# Substitutions in a nanobody against a DUF6966 protein

The target was a DUF6966 domain-containing protein from Enterobacterales.

Target sequence: MAAAMINEVKRVLKEVINLLLDNGELPWARYFDKCLRQLDDDYHEGIYNIRTAYGGMGSFNDLVLHSNGHALIKENQRLEQLRKELYKVTS

Starting nanobody, numbered sequentially rather than by an antibody scheme: EVQLVESGGGLVQPGGSLRLSCAASGFTFSNYHMSWVRQAPGKGLEWIGTISFDGDTKYNPSLKSLVTISRDNSKNTLYLQMNSLRAEDTATYYCAAGRYFGLGSPLEELQYWGQGTTVTVSS

Folding the sequences together gives this model.
């Protein structure tokens, strides 16, 4: 039960990290990579830090992926899907 | 084409030290977590440790005092420093790369593998 929940959080978080790395958002990729590592060490702290990215941090909810000054339509649609899914699985 | 090439293996006496290198090409090295894994003759794979793309390290607890992993992203090179070597450290040592850093299945997260370099610890 608990292992299945942590595995689902990890799956979604890995997809977030991969999208961020592929699109040059290294600071957010590093942040979530640390959260991914925390899920094995202290699940509640890992979840807390993931959820902290959504509130008064002012940037993950507002993050727009771009390349050469242009917003990336497909990638931002995927990011929005993943933001919602990550919020749901960490509830 | 992705390549990981280990070097620095050889024969070393018990109590000695050895530094292994892994030269990487064909991918964006700085976006990957890098790991060392070893396989003693007739044994399974043993994870040694992983260094994240931003430099944080995690080690197999049974090996933590004996090894140090470092990386130089400007040279696309991963390093393993081993000290106080013993006969049971005789193994083929592999360099590996993955996009994700997790403790649950560190070997299953590894996407690219080198061919290995052999370390023999013997009198």

All structures and outcomes here were computed predictions, and none was confirmed by experiment.

## 1. Y to E at position 100

Changing Y to E at position 100, in CDR3, gave a mutant that underperformed the starting design in silico. Y100 had rested against target K14 and N18, whereas the mutant could not be placed reliably. Glutamate might have paired with the lysine, but the ring's packing apparently mattered more.

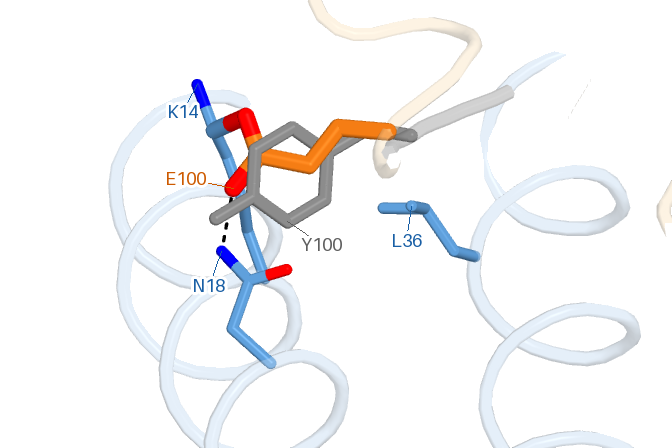
Y to E at position 100 near target K14, N18 and L36, with the old side chain gray, the new one orange and target residues blue. These views use one predicted model apiece and draw its polar contacts as dashes; a bond that most other predictions lack is treated as absent in the text.

## 2. S to K at position 52 and L to R at position 103

The combination of S to K at position 52 (CDR2) and L to R at position 103 (CDR3) underperformed the starting design. S52 had grazed target D33 and L103 had packed against target D40. Although both new side chains could in principle pair with those acids, no dependable pose emerged, and neither substitution could be blamed individually.

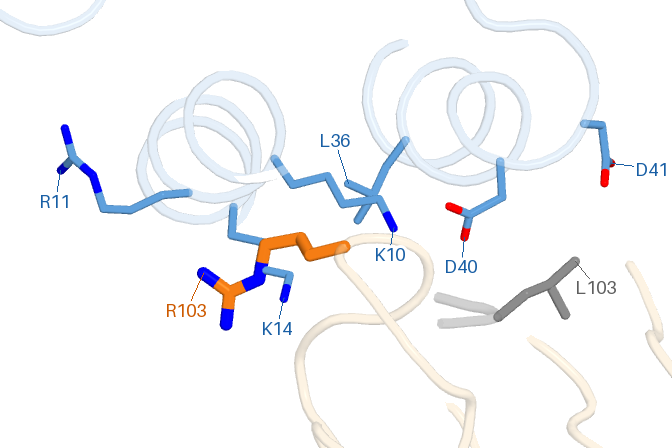
L to R at position 103, overlaid on the earlier design's pose, with target K10, R11, K14, L36, D40 and D41.

## 3. Y to F at position 100

With Y to F at position 100, the mutant outperformed the start in silico and became the working design. F100 retained the contacts with target K14 and N18 and also reached I17 and L36, although binder F53 lost its packing against target L21. Removing the hydroxyl probably let the ring settle into a nonpolar patch on the target's helices.

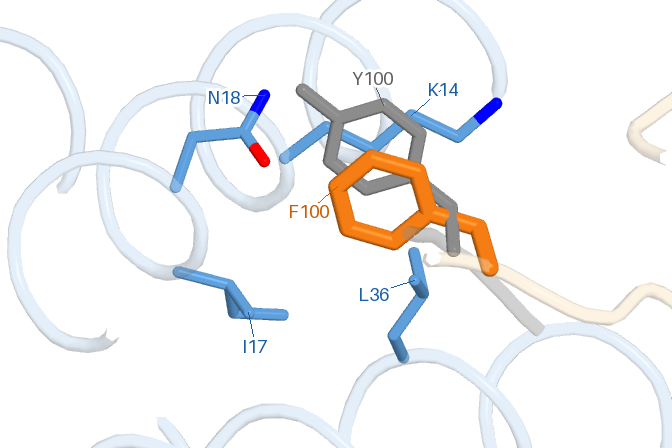
Y to F at position 100, with target K14, I17, N18 and L36.

## 4. F to L at position 100

The substitution of F to L at position 100 underperformed the working design. Leucine touched target K14 and I17 but no longer N18 or L36. Gains elsewhere, a salt bridge from binder K58 to target D41 and packing of binder F101 against target R37, did not compensate. The patch seemed to call for a broad ring as well as hydrophobicity.

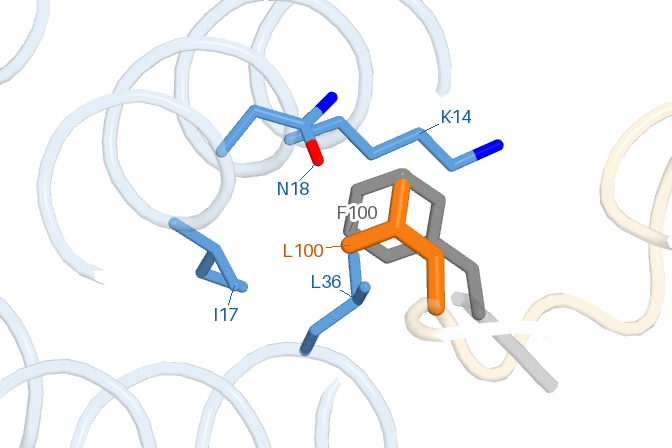
F to L at position 100, with target K14, I17, N18 and L36.

## 5. D to W at position 56

A mutant carrying D to W at position 56, in CDR2, performed on a par with the working design and was not kept. A salt bridge to target R37 gave way to packing against the same residue, and binder L103 gained packing against target D40. Arginine can partner either an acid or an aromatic ring, so the exchange may have been roughly even.

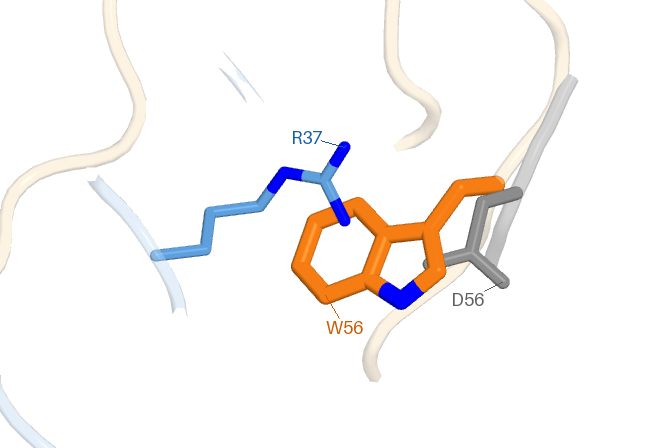
D to W at position 56, beside target R37.

## 6. L to G at position 103

Changing L to G at position 103 made little difference in silico, so leucine stayed. It had only brushed target D40 and D41, while glycine formed a backbone hydrogen bond to D40 and binder F101 gained packing against target R37. A large nonpolar side chain appeared dispensable beside these acids.

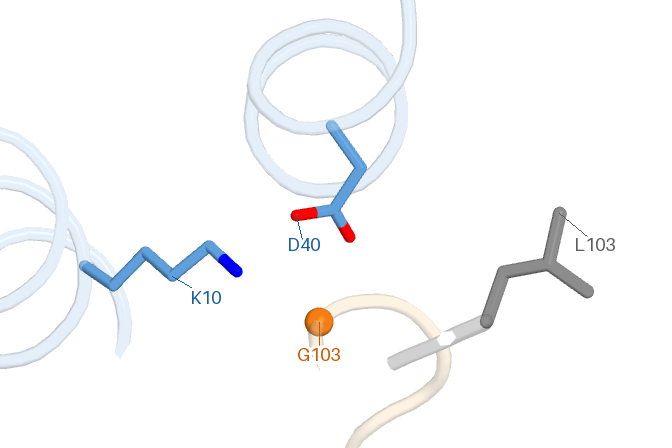
L to G at position 103, with the old binder overlaid on the new pose and target K10 and D40 drawn.

## 7. S to F at position 52

The mutant with S to F at position 52 outperformed the working design, and F52 was carried forward alongside F100. Serine had scarcely reached target R37, whereas phenylalanine packed against it. An aromatic face can lie along arginine's aliphatic stem or its flat charged group, which plausibly explained the gain.

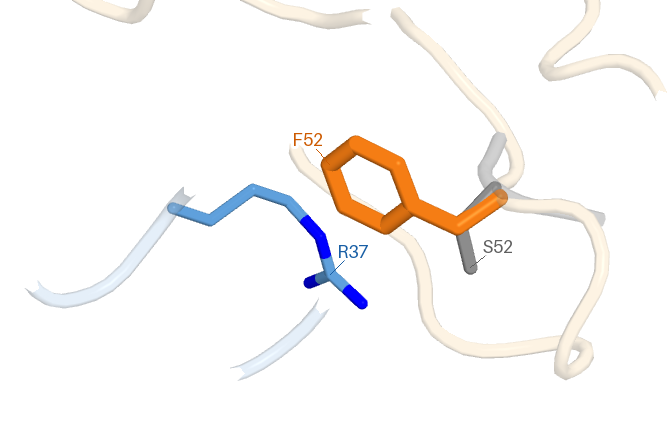
S to F at position 52, beside target R37.

## 8. R to G at position 99

After a change of R to G at position 99, in CDR3, the mutant underperformed by a wide margin. R99 had hydrogen-bonded to target N18, packed against L21 and formed a salt bridge with D22. With glycine, the binder's placement became uncertain. Loss of that versatile side chain was the likely cause, perhaps compounded by a more flexible loop.

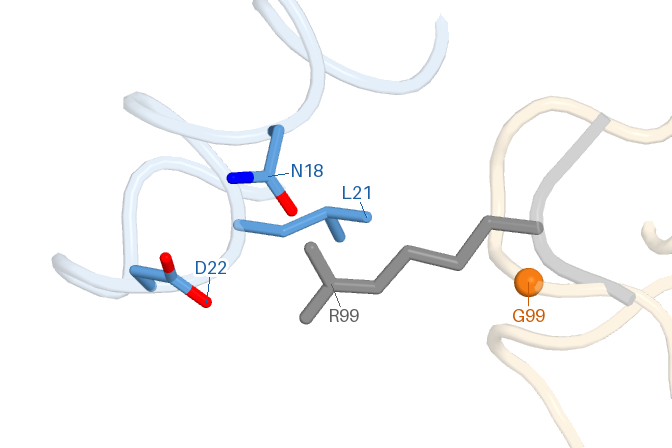
R to G at position 99, with target N18, L21 and D22.

## 9. E to R at position 109

The charge reversal E to R at position 109, in CDR3, underperformed in silico. E109 had formed a salt bridge with target K14, and arginine instead put a positive charge beside that lysine. The lost attraction, possibly with added repulsion, seemed to outweigh new packing between binder F53 and target L26.

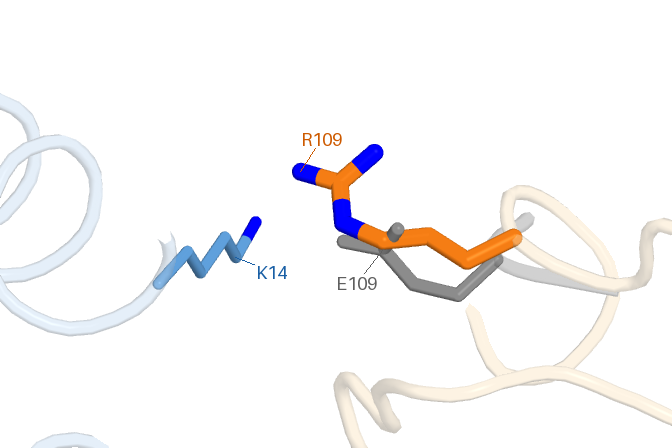
E to R at position 109, beside target K14.

## 10. E to V at position 109

With E to V at position 109, the mutant underperformed the working design. The salt bridge to target K14 disappeared, and the short, nonpolar valine found no consistent contact. Because valine is uncharged, this suggested that losing the bridge was costly even without repulsion.

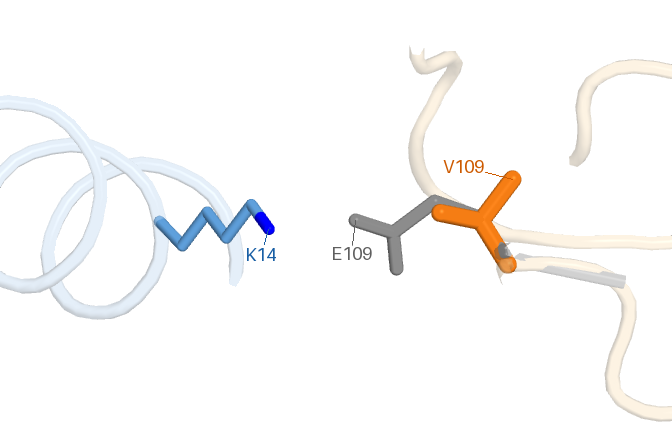
E to V at position 109, with target K14.

## 11. F to D at position 52

The substitution of F to D at position 52 underperformed in silico. Aspartate replaced the ring's packing against target R37 with a salt bridge, while binder D54 lost its own bridge to R37 and formed one with target R30. The new acid may thus have merely taken over a neighbor's role, at the price of the aromatic contact.

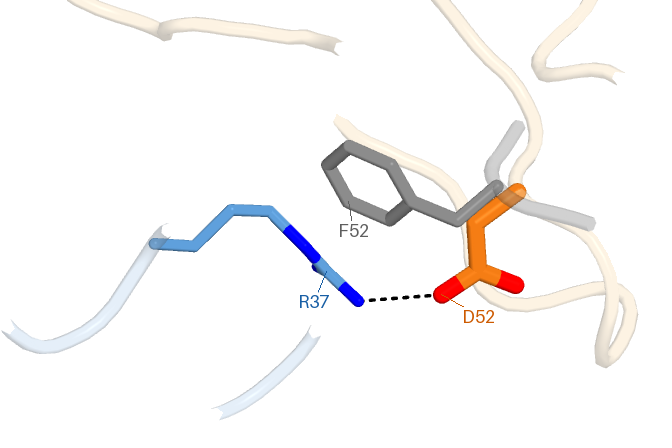
F to D at position 52, beside target R37.

## 12. E to A at position 109

Changing E to A at position 109 produced a mutant that underperformed, so glutamate remained. Alanine could not bridge to target K14 and made no lasting contact of its own. Arginine, valine and alanine differ widely in size and charge, which pointed to the missing carboxylate as their shared weakness.

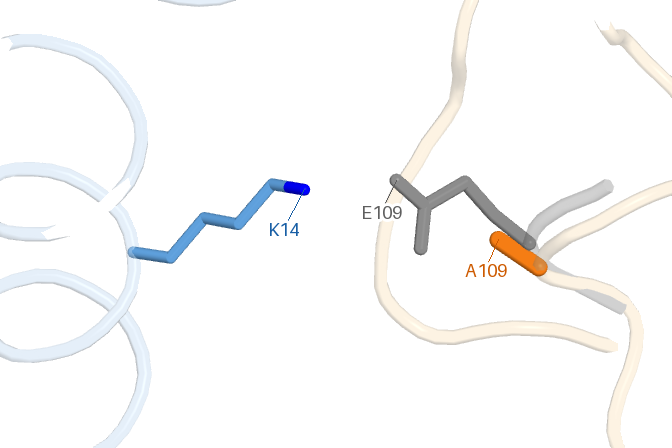
E to A at position 109, with target K14.

## 13. G to S at position 102 and L to S at position 103

Together, G to S at position 102 and L to S at position 103 outperformed the working design, and both CDR3 substitutions were kept. G102 had lightly touched target D40, and S102 made similarly faint contact with K10 and D40. Where L103 had skimmed target D40 and D41, S103 made both backbone and side-chain hydrogen bonds to D40.

A small hydroxyl donor suits a carboxylate, and it offered something that glycine at 103 had lacked. Neither serine was tested alone, however, so the gain belonged to the pair.

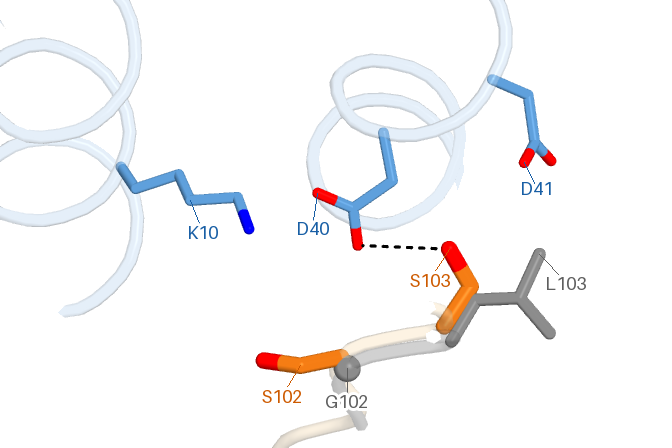
G to S at position 102 and L to S at position 103, with target K10, D40 and D41.

## 14. F to E at position 52 and R to K at position 99

A mutant combining F to E at position 52 with R to K at position 99 greatly underperformed in silico. E52 still packed against target R37 and added a salt bridge, but binder D54 lost its bridge to that arginine. K99 kept the polar links to target N18 and D22 without arginine's packing against L21. Binder F53 also lost its packing there, and binder S103 lost its backbone hydrogen bond to target D40. These scattered losses may have added up, though the share of each substitution remained unknown.

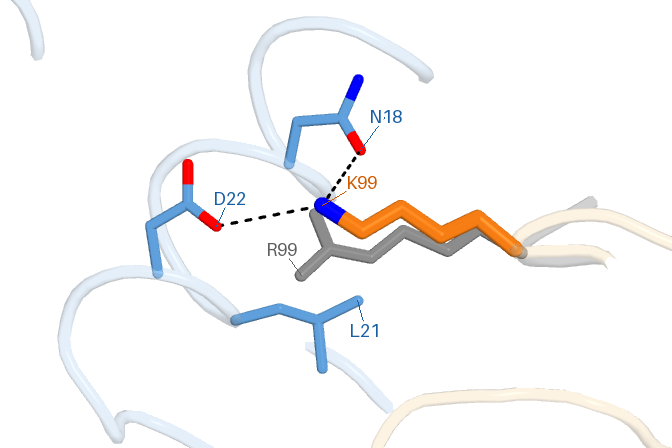
R to K at position 99, with target N18, L21 and D22.

## 15. F to Y at position 52 and F to M at position 100

The pairing of F to Y at position 52 and F to M at position 100 underperformed the working design. Y52 preserved the packing against target R37, while M100 touched target K14, I17 and N18 but missed L36. Binder N31 and F53 no longer packed against target L21, and binder D54 lost a salt bridge to target K34.

New salt bridges joined binder D56 to target R37 and binder E108 to target K14, and binder S102 hydrogen-bonded to target K10. These polar gains apparently could not offset the losses, which could not be assigned to either substitution alone.

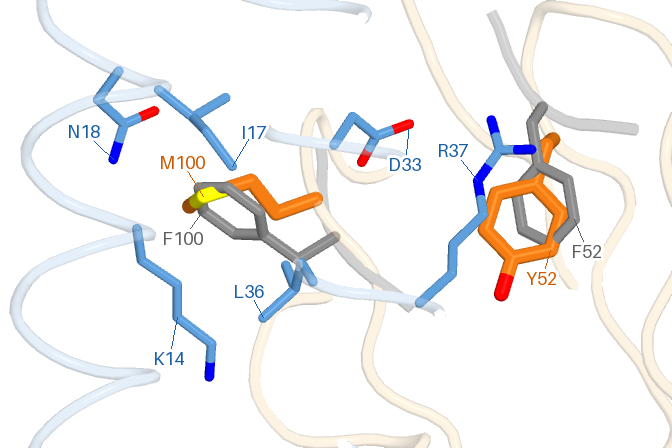
F to Y at position 52 and F to M at position 100, with target K14, I17, N18, D33, L36 and R37.

## 16. F to S at position 52

Reverting F to S at position 52 gave a mutant that underperformed in silico. Packing against target R37 dwindled to a glancing touch, although binder D56 gained a salt bridge to R37 and binder S102 a hydrogen bond to target D40. The ring therefore seemed to retain its value alongside the new CDR3 serines.

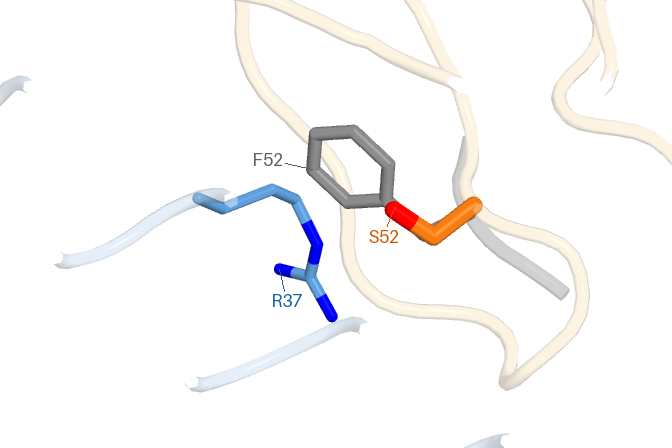
F to S at position 52, beside target R37.

## 17. R to K at position 99 and F to P at position 100

With R to K at position 99 and F to P at position 100, the mutant underperformed severely. R99 and F100 had between them engaged target K14, I17, N18, L21, D22 and L36, and the mutant yielded no trustworthy arrangement of the complex. Proline removes the aromatic surface and restricts the backbone, while lysine lacks arginine's flat head group, so either or both could have contributed.

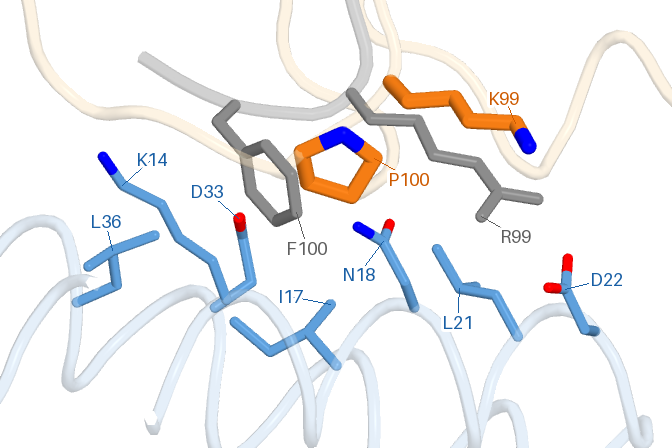
R to K at position 99 and F to P at position 100, with target K14, I17, N18, L21, D22, D33 and L36.

## 18. F to Y at position 101

The substitution of F to Y at position 101, in CDR3, roughly matched the working design and was not adopted. Both rings lay against target R37, and the added hydroxyl seemed neither to help nor to hinder. The same chemical difference had mattered at position 100, presumably because that ring faced nonpolar residues.

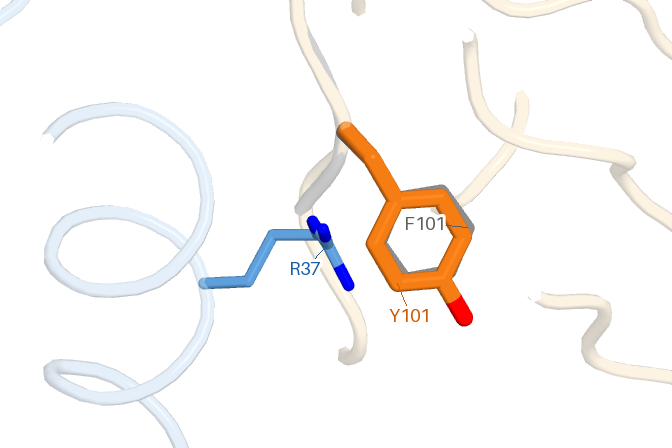
F to Y at position 101, beside target R37.

## The final design and what the predictions favor

The best design was mutant 13, carrying S to F at position 52, Y to F at position 100, G to S at position 102 and L to S at position 103. It far outperformed the start in silico, and its interface was predicted with moderate confidence.

Final sequence: EVQLVESGGGLVQPGGSLRLSCAASGFTFSNYHMSWVRQAPGKGLEWIGTIFFDGDTKYNPSLKSLVTISRDNSKNTLYLQMNSLRAEDTATYYCAAGRFFSSGSPLEELQYWGQGTTVTVSS

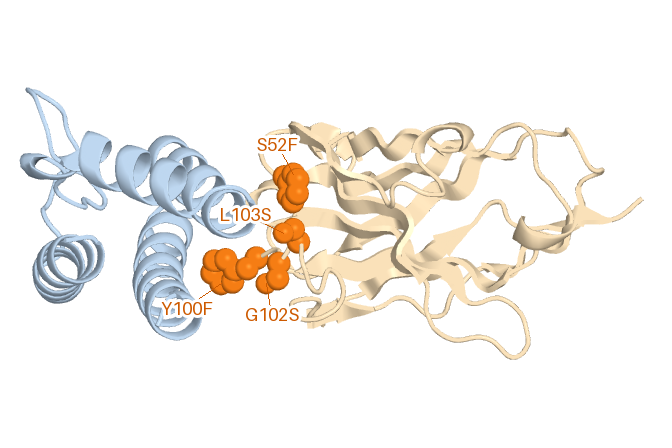
The whole final complex, with the target pale blue, the binder pale orange and side chains that differ from the start as orange spheres.

In CDR3, the predictions favored arginine at 99 to engage target N18, L21 and D22, phenylalanine at 100 to cover target K14, I17, N18 and L36, and glutamate at 109 to pair with target K14. They also favored serines at 102 and 103 as a pair, the latter hydrogen-bonding to target D40. Target R37 was best served by phenylalanine at binder position 52, with either phenylalanine or tyrosine at 101.

Binder N31, H33, F53 and D54 completed the modelled interface, but were never varied. N31 lay against target L21, H33 hydrogen-bonded to target D33, F53 covered target L21, L26, A29, R30 and D33, and D54 touched target R30 while bridging to K34 and R37.

The predictions disfavored stripping the side chain from binder position 99, replacing the ring at 100 with an acid or a smaller aliphatic group, removing the acid at 109, and exchanging the ring at 52 for serine or aspartate. Overall, they favored keeping aromatic packing and the charge pairs of R99 and E109 over trading them for new salt bridges.